# Mutating a minibinder against a Streptomyces RAMA domain-containing protein

The target is a RAMA domain-containing protein from Streptomyces.

Target sequence: MNAIDVDDDTYRKLVFAARMMGCTPSEVVRRLVDASSTEIGTAAAKSSEDPHSVPVHALYRGRRVEATFDRNTRAVTIKDGPHAGTTYPTPSAAASAVVQVLNPDRNPNTNGWNFWRLNSSGDELKALRRSV

Starting binder sequence: GEYEYEVSENGANFFFEEDDDYANGVVLYRGRSYSFEADFDEETDRWVIVAIYLYDDSGNFVYLSLPSPDLAEDFEEISRLALEFIRRNQ

A model of the two together, with the target as the first chain:
Amino acid sequence: MNAIDVDDDTYRKLVFAARMMGCTPSEVVRRLVDASSTEIGTAAAKSSEDPHSVPVHALYRGRRVEATFDRNTRAVTIKDGPHAGTTYPTPSAAASAVVQVLNPDRNPNTNGWNFWRLNSSGDELKALRRSV
Amino acid sequence: GEYEYEVSENGANFFFEEDDDYANGVVLYRGRSYSFEADFDEETDRWVIVAIYLYDDSGNFVYLSLPSPDLAEDFEEISRLALEFIRRNQ
């Protein structure tokens, strides 16, 4: 068993995450490192076409917003329009960010699984929400 | 659909969307609106909060899914309120 030094803020975040997940801080670190290594390896090996990256769009208030959905992480990256280049951890966070810009008069809380649509079929993104 | 929400004295009010396996909504907690997302975990037959976020005082989006210890009690209470409202509306 080895140890590493982390700052107090990082340590507290790890302990809280472990509590919420019902596991040890060591296991939280292991999962984060494993996920990061997968993304780093994938990114380094990627061509311009990523098989985990699913093209999606939204139509809102006369605007079309293009994005990509990552099937492994469920993150959404906005490709054009408001927040282009930004990655959100969930489809709903991405949708809410877009709605905040395009309709600032409403509460931006938005169900991203209904907001985003698959470019391939036009189906709502929720078709990919359930994994086998 | 666009959401509307209600405010109560010191409790939480929600407008939310719910599918069989996903819910999201808004909780008012200590004068701030928090957005939450929940998944239904079929293995445990329970709803689980998977994200909490808000807009800060400057209007910037802030994601709280892995909050600092300073927010741990707030995260727990917001989660409890969100899960209570989901159960009430099933």

All structures and binding outcomes here are computed predictions, not measurements.

1. With Y22F, G25S and F75W, would the binder hold the target more firmly? Prediction: No, less firmly. Binder Y22 hydrogen-bonds to target S92 and rests against N111, W113 and R129. Phenylalanine lacks the hydroxyl and keeps only the W113 and R129 contacts. The binder shifts, and its N24 loses a hydrogen bond to the target's T110 backbone. Binder positions 25 and 75 make little or no contact, so the missing hydroxyl is a plausible, though not isolated, cause.

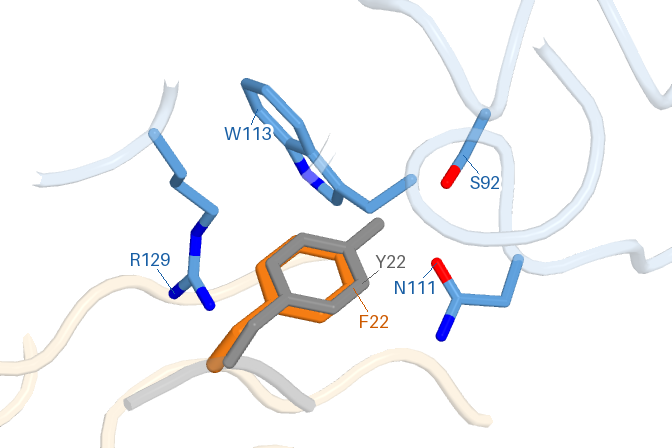
Y22F is shown with the old side chain gray, the new one orange, and target S92, N111, W113 and R129 blue. Throughout, dashed lines are the polar contacts of just the one model drawn; the text follows the consensus of the predictions, so the two can differ.

2. Do Y3F, D19E and L66F bring a gain in affinity? Prediction: No, affinity is about unchanged. The longer glutamate at binder position 19 preserves the salt bridges to target K126 and R129 and adds a hydrogen bond to N111. Binder position 3 loses only glancing contacts, and position 66 stays off the interface. The starting design remains the parent sequence.

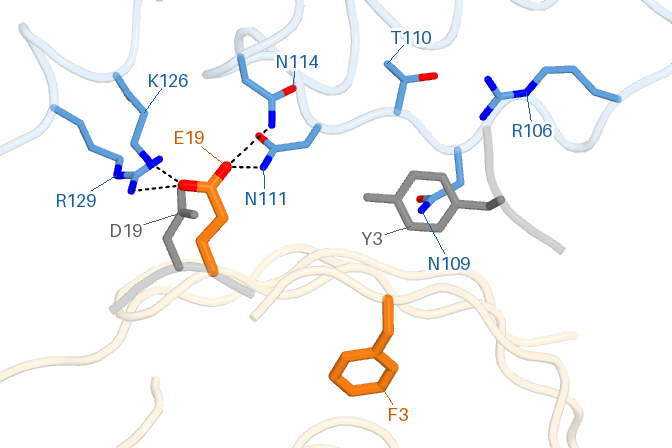
D19E and Y3F are shown with target residues including R106, N111, K126 and R129.

3. Would E2V, Y55F and L66S disrupt binding? Prediction: No, they greatly enhance it. On the binder's fourth strand, Y55 lies against target Q100 and P108. In a shifted pose, F55 lies along the target's helical S96, A97 and Q100, where a ring without a hydroxyl may be easier to bury. E2V gives up contacts with target Y60 and R106, and binder S66 has no steady partner. No mutation earns the credit alone, and all three enter the parent sequence.

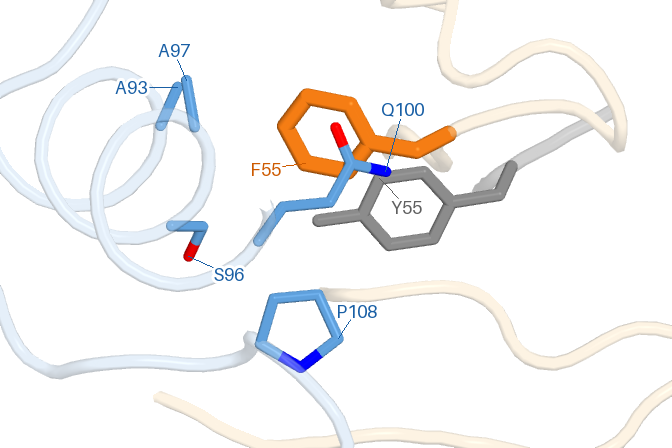
Y55F is shown with target A93, S96, A97, Q100 and P108.

4. Would F15E, F40K and Y53W tighten the binder's hold? Prediction: No, it holds about as firmly as before. Tryptophan at binder position 53 trades a hydrogen bond to the target's A93 backbone for packing against S92 as well as A93. F15E loses contact with target N107, while F40K lies outside the interface. Target K126 switches its salt bridge from binder D19 to E17. Such gains and losses may cancel, and the parent sequence stays.

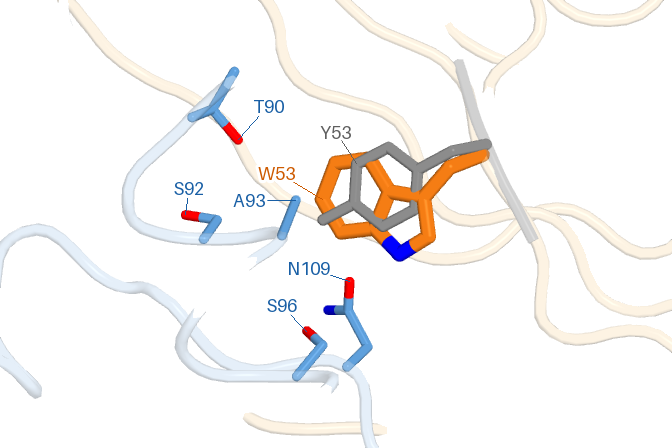
Y53W is shown with target T90, S92, A93, S96 and N109.

5. Are D21A and E42K a gain-of-affinity pair? Prediction: Yes, affinity improves. On the binder's second strand, D21A gives up salt bridges to target R129 and R130, but its backbone now hydrogen-bonds to R129. As the pose adjusts, binder D39 gains a salt bridge to target R129, binder N24 bonds to the target's N111 backbone, and binder D19 loses target K126. The rearrangement may outweigh the lost charge pairs, although E42K, with no steady contact, could also contribute. Both mutations join the parent sequence.

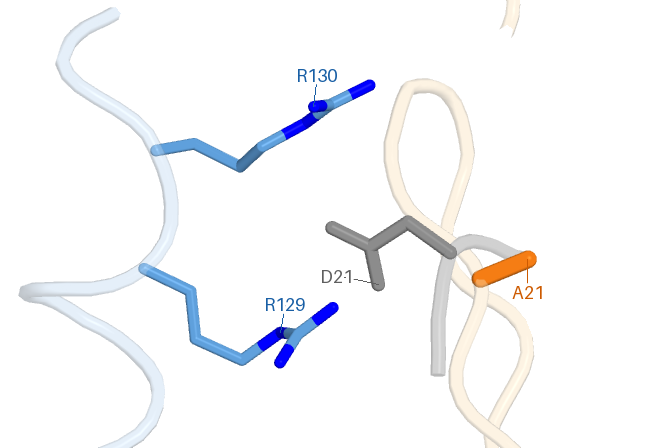
D21A is shown with target R129 and R130.

6. Would E37L and D39K disrupt binding? Prediction: Yes, severely. On the binder's third strand, E37 hydrogen-bonds to target T90, and binder D39 pairs with target R74 and R129. The candidate has no reliable bound structure, so any explanation rests on the old contacts: leucine cannot make that hydrogen bond, and lysine would bring positive charge toward the arginines.

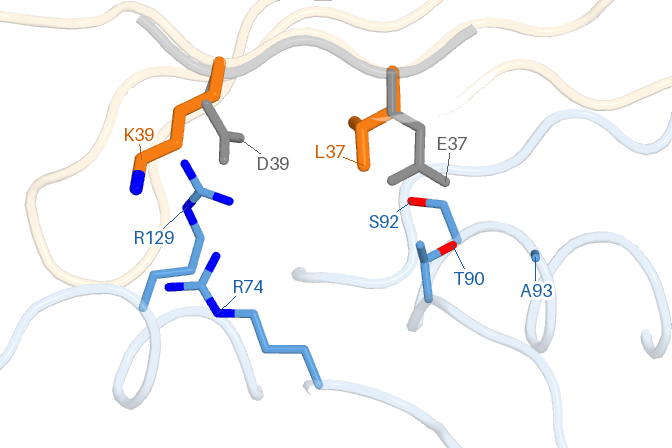
E37L and D39K are overlaid on the parent's pose, with target R74, T90, S92 and R129.

7. With V50I and Y53W, would the binder grip more firmly? Prediction: No, about as firmly as before. Binder W53 again exchanges the hydrogen bond to the target's A93 backbone for added packing against S92, while binder position 50 stays out of steady contact. Either large aromatic seems acceptable at position 53, and neither mutation is kept.

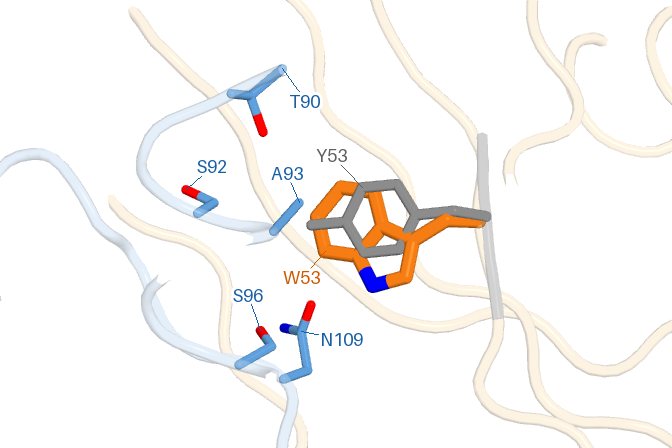
Y53W appears with target T90, S92, A93, S96 and N109.

8. Do N24A, E37D and Y53F raise affinity? Prediction: No, they reduce it sharply. N24A removes hydrogen bonds to target N109 and the N111 backbone, and Y53F removes the one to the target's A93 backbone. The binder moves, though its D37 still bonds to target T90 and now S92. Since candidates with Y53W tolerate losing the A93 bond, suspicion falls more on N24A or the shortened acid.

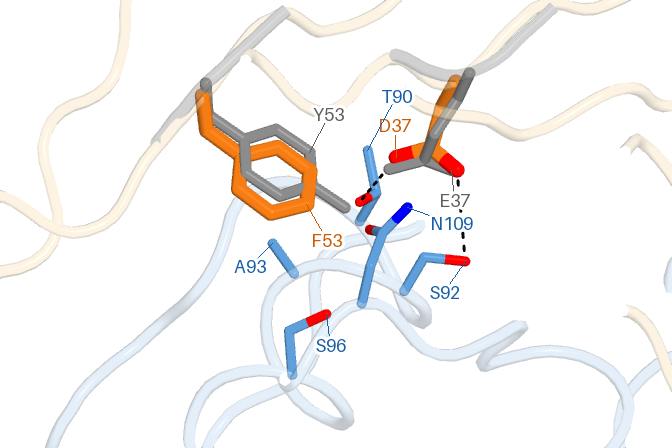
E37D and Y53F are shown with target residues including T90, S92 and A93.

9. Would D20E and G59V interfere with binding? Prediction: Yes, binding is badly disrupted. Binder D20 forms a salt bridge with target R129, whereas glutamate, despite its matching charge, finds no steady partner. Binder G59 only grazes target Q100, but valine may not suit a backbone shape that glycine allows. The pose changes, and binder N24 and Y53 lose their existing hydrogen bonds, with N24 turning to the target's T110 backbone.

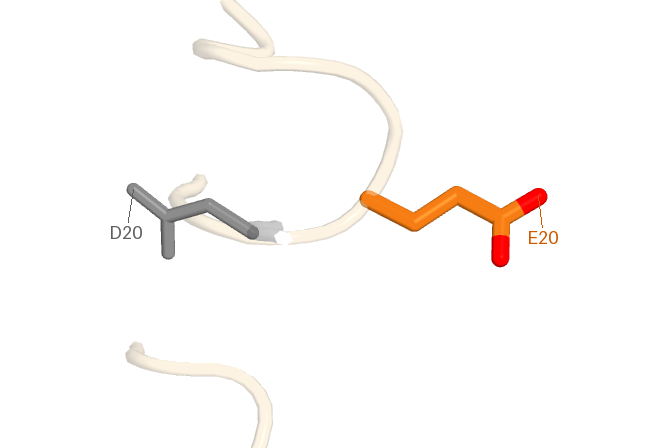
D20E is shown with the old binder overlaid on the new pose and no target residue near enough to draw.

10. Would Y22D and F55L give a firmer hold? Prediction: No, a far weaker one. Binder Y22 lies against target N111, W113 and R129, and binder F55 covers target S96, A97 and Q100. With both rings gone, the binder cannot be placed with confidence. The smaller side chains probably cannot cover these surfaces, though their separate costs are unknown.

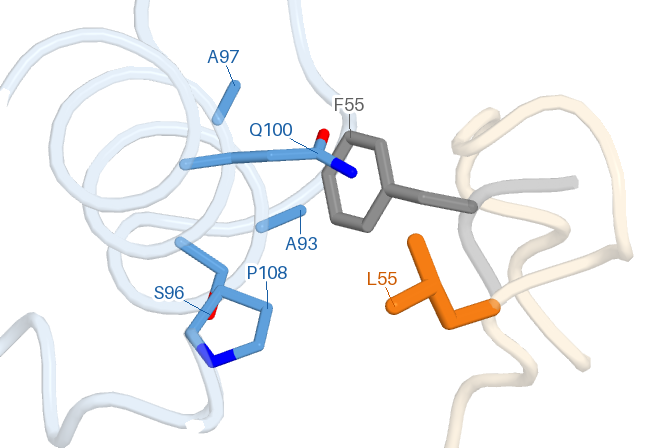
F55L is shown with target A93, S96, A97, Q100 and P108.

11. Is Y22F with N24Y a gain-of-affinity combination? Prediction: No, affinity falls steeply. Binder F22 again keeps target W113 and R129 but loses S92 and N111. Binder Y24 leans against target N109 and T110 without the hydrogen bonds that asparagine makes. This suggests that packing alone is a poor substitute for polar pairing along this target loop.

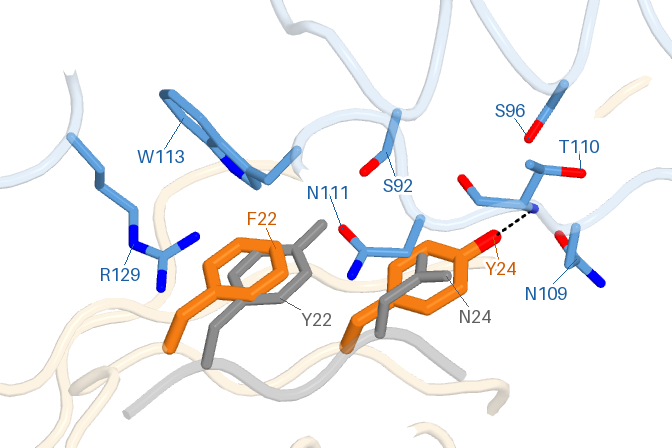
Y22F and N24Y are shown with target S92, N109, T110, N111, W113 and R129.

12. Would S65D and P67A disrupt binding? Prediction: No, binding looks undisturbed. Both positions lie in a binder loop with no lasting target contact before or after, which may explain why an added charge and a lost proline matter little. The parent sequence is unchanged.

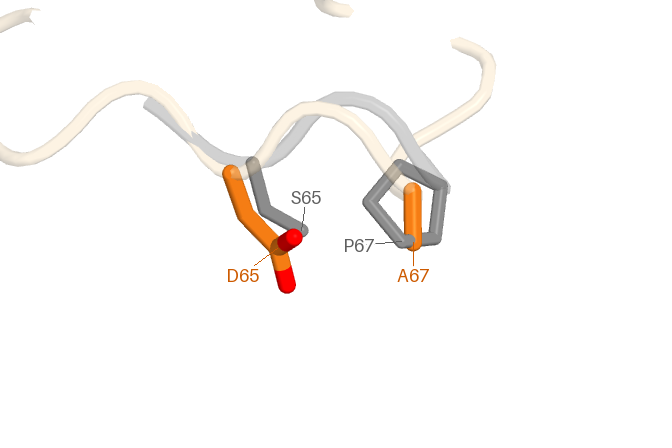
P67A and S65D are shown with no target residue near enough to draw.

13. Carrying F15N, Y22A and E37R, would the binder hold on more firmly? Prediction: No, far less firmly. No dependable pose emerges. Y22A removes both the ring that meets target W113 and the hydroxyl that bonds to S92, while E37R puts a long cation where an acid bonds to target T90. Binder F15 only brushes the target, so its replacement seems a less likely cause.

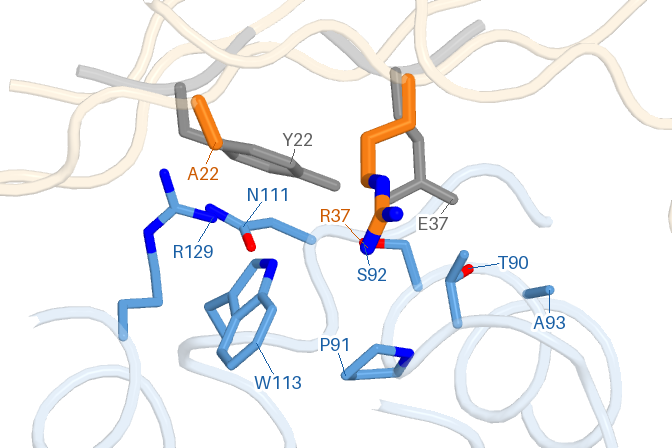
E37R and Y22A are overlaid on the parent's pose, with target residues including T90, S92 and W113.

14. Do E37D, K42R and G59I improve affinity? Prediction: No, they greatly reduce it. Binder D37 hydrogen-bonds to target T90 and S92, binder R42 stays clear, and in an altered pose binder I59 skims target K13 and A17 instead of Q100. These contacts do not readily explain the loss. Candidates 8 and 9 cast suspicion on both the shorter acid and the replaced glycine, without isolating either.

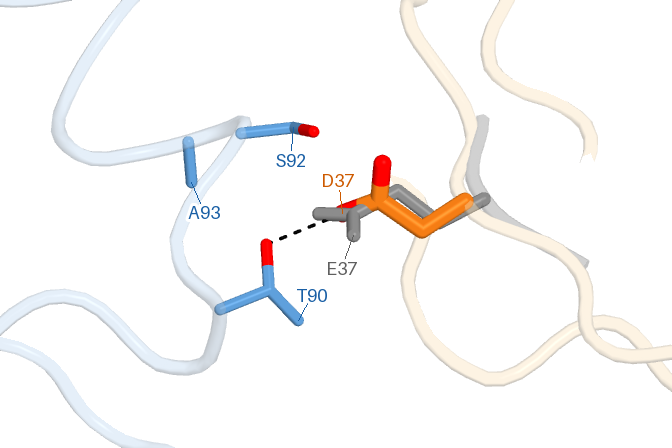
E37D is shown with target T90, S92 and A93, the old binder overlaid on the new pose.

15. Would Y22D and D39S disrupt binding? Prediction: Yes, heavily. In the parent sequence, binder Y22 and D39 both engage target R129, one by packing and the other by charge, and D39 also pairs with target R74. The candidate's placement is uncertain, but a new acid at binder position 22 apparently cannot make up for the lost ring and salt bridges.

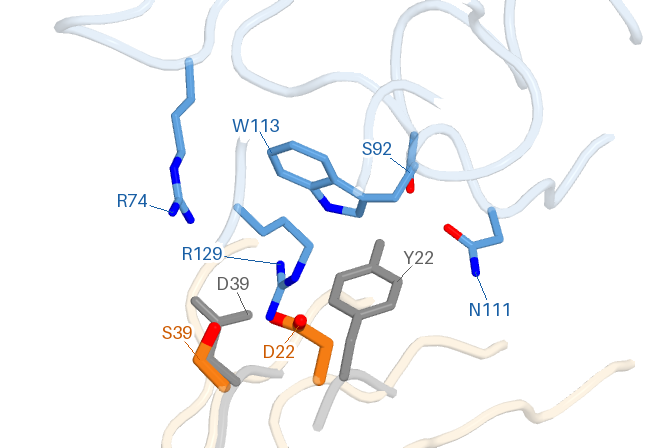
Y22D and D39S are overlaid on the parent's pose, with target R74, S92, N111, W113 and R129.

16. Would E4D, G25S and F55I strengthen the hold? Prediction: No, they weaken it greatly. E4D shortens the acid that reaches target R106, G25S adds a side chain near target N109, and F55I removes the ring from the target helix. No trustworthy pose shows the new contacts. As in candidate 10, an aliphatic side chain may replace binder F55 poorly, though G25S also appears in the unfavorable candidate 1.

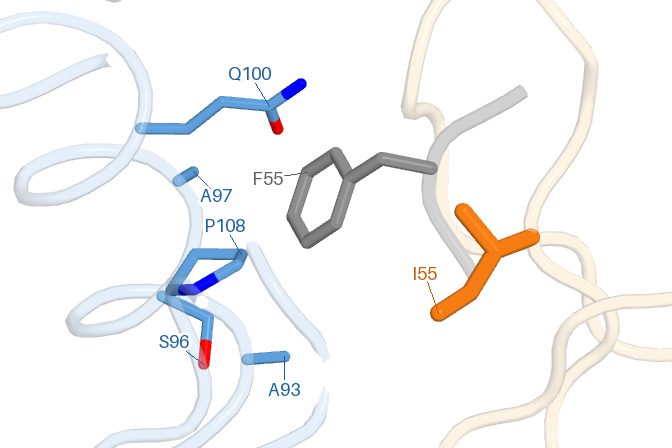
F55I is shown with target A93, S96, A97, Q100 and P108.

17. Are D20N, Y22E and N24T a gain-of-affinity set? Prediction: No, affinity drops sharply. D20N loses its salt bridge to target R129. Binder E22 forms one instead, but abandons target S92, N111 and W113. Binder T24 lacks asparagine's hydrogen bonds, and those from binder A21, S35 and Y53 also vanish. Charge pairing seems insufficient without the surrounding network.

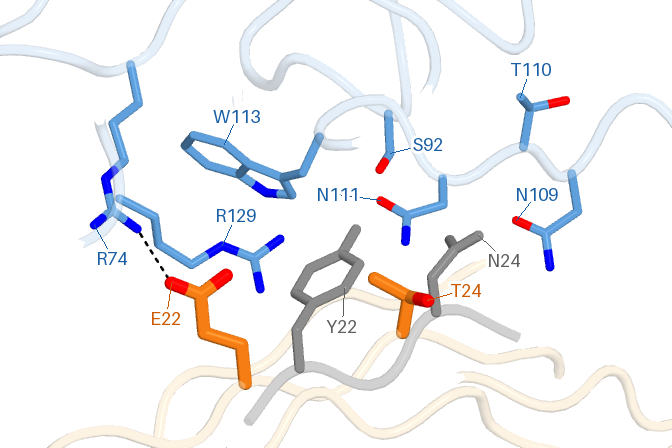
Y22E and N24T are shown with target residues including S92, N109, N111, W113 and R129.

18. Would G25Q, A51N and Y63I disturb binding? Prediction: Yes, severely. Locally little changes: binder positions 25 and 51 still graze target N109 and T90, respectively, and binder I63 still meets target P89. However, the binder repositions. Its N24 loses the target's N111 backbone, and its E37 loses target T90. New hydrogen bonds from binder Y53 and S58 apparently do not compensate, suggesting indirect damage.

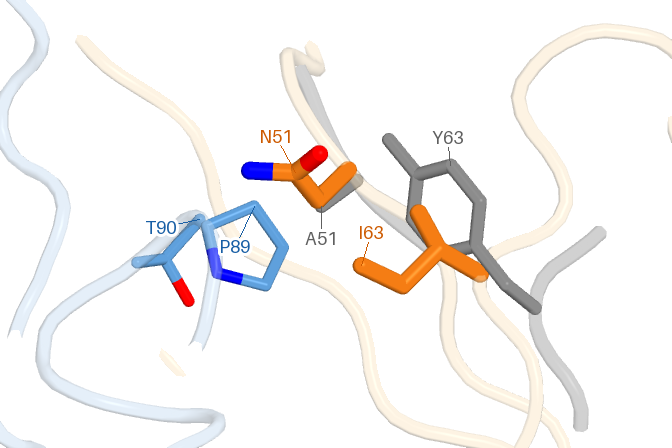
Y63I and A51N are shown with target P89 and T90, the old binder overlaid on the new pose.

The best design overall is candidate 5, which carries E2V, D21A, E42K, Y55F and L66S and is predicted to bind far better than the start.

Final binder sequence: GVYEYEVSENGANFFFEEDDAYANGVVLYRGRSYSFEADFDKETDRWVIVAIYLFDDSGNFVYLSSPSPDLAEDFEEISRLALEFIRRNQ

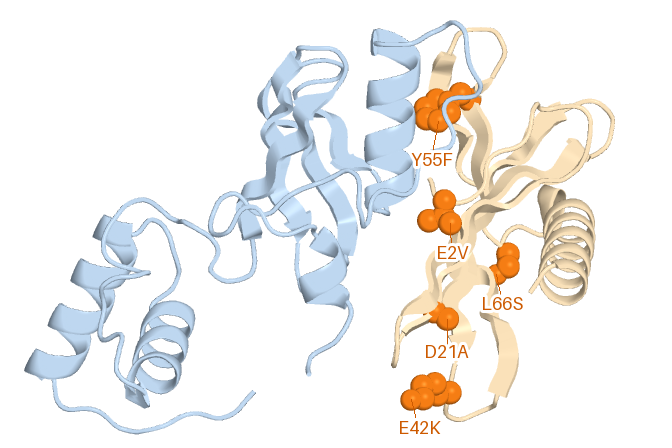
The final complex is shown with the target pale blue, the binder pale orange and the mutated side chains as orange spheres.

The predictions favor a binder whose strands present aromatic rings amid well-placed polar groups. At binder position 22 they favor tyrosine, with its ring against target W113 and R129 and its hydroxyl bonded to S92. At binder position 55 they favor phenylalanine against the target helix, while position 53 accepts tyrosine or tryptophan. Binder F61 and Y63 extend the packing around target P89, though neither is tested alone.

Among the polar groups, the favored design keeps binder N24 for target N109 and N111, binder E37 for target T90, and binder D39 for target R74 and R129. Binder E4, E17 and D20 meet target R106, K126 and R129, respectively. Not every salt bridge is needed, since alanine serves at binder position 21.

The predictions argue against replacing binder Y22 or N24, making position 55 aliphatic, altering the acids at 20, 37 and 39, or adding side chains at glycines 25 and 59. Each of these cautions is inferred from mutations made in combination.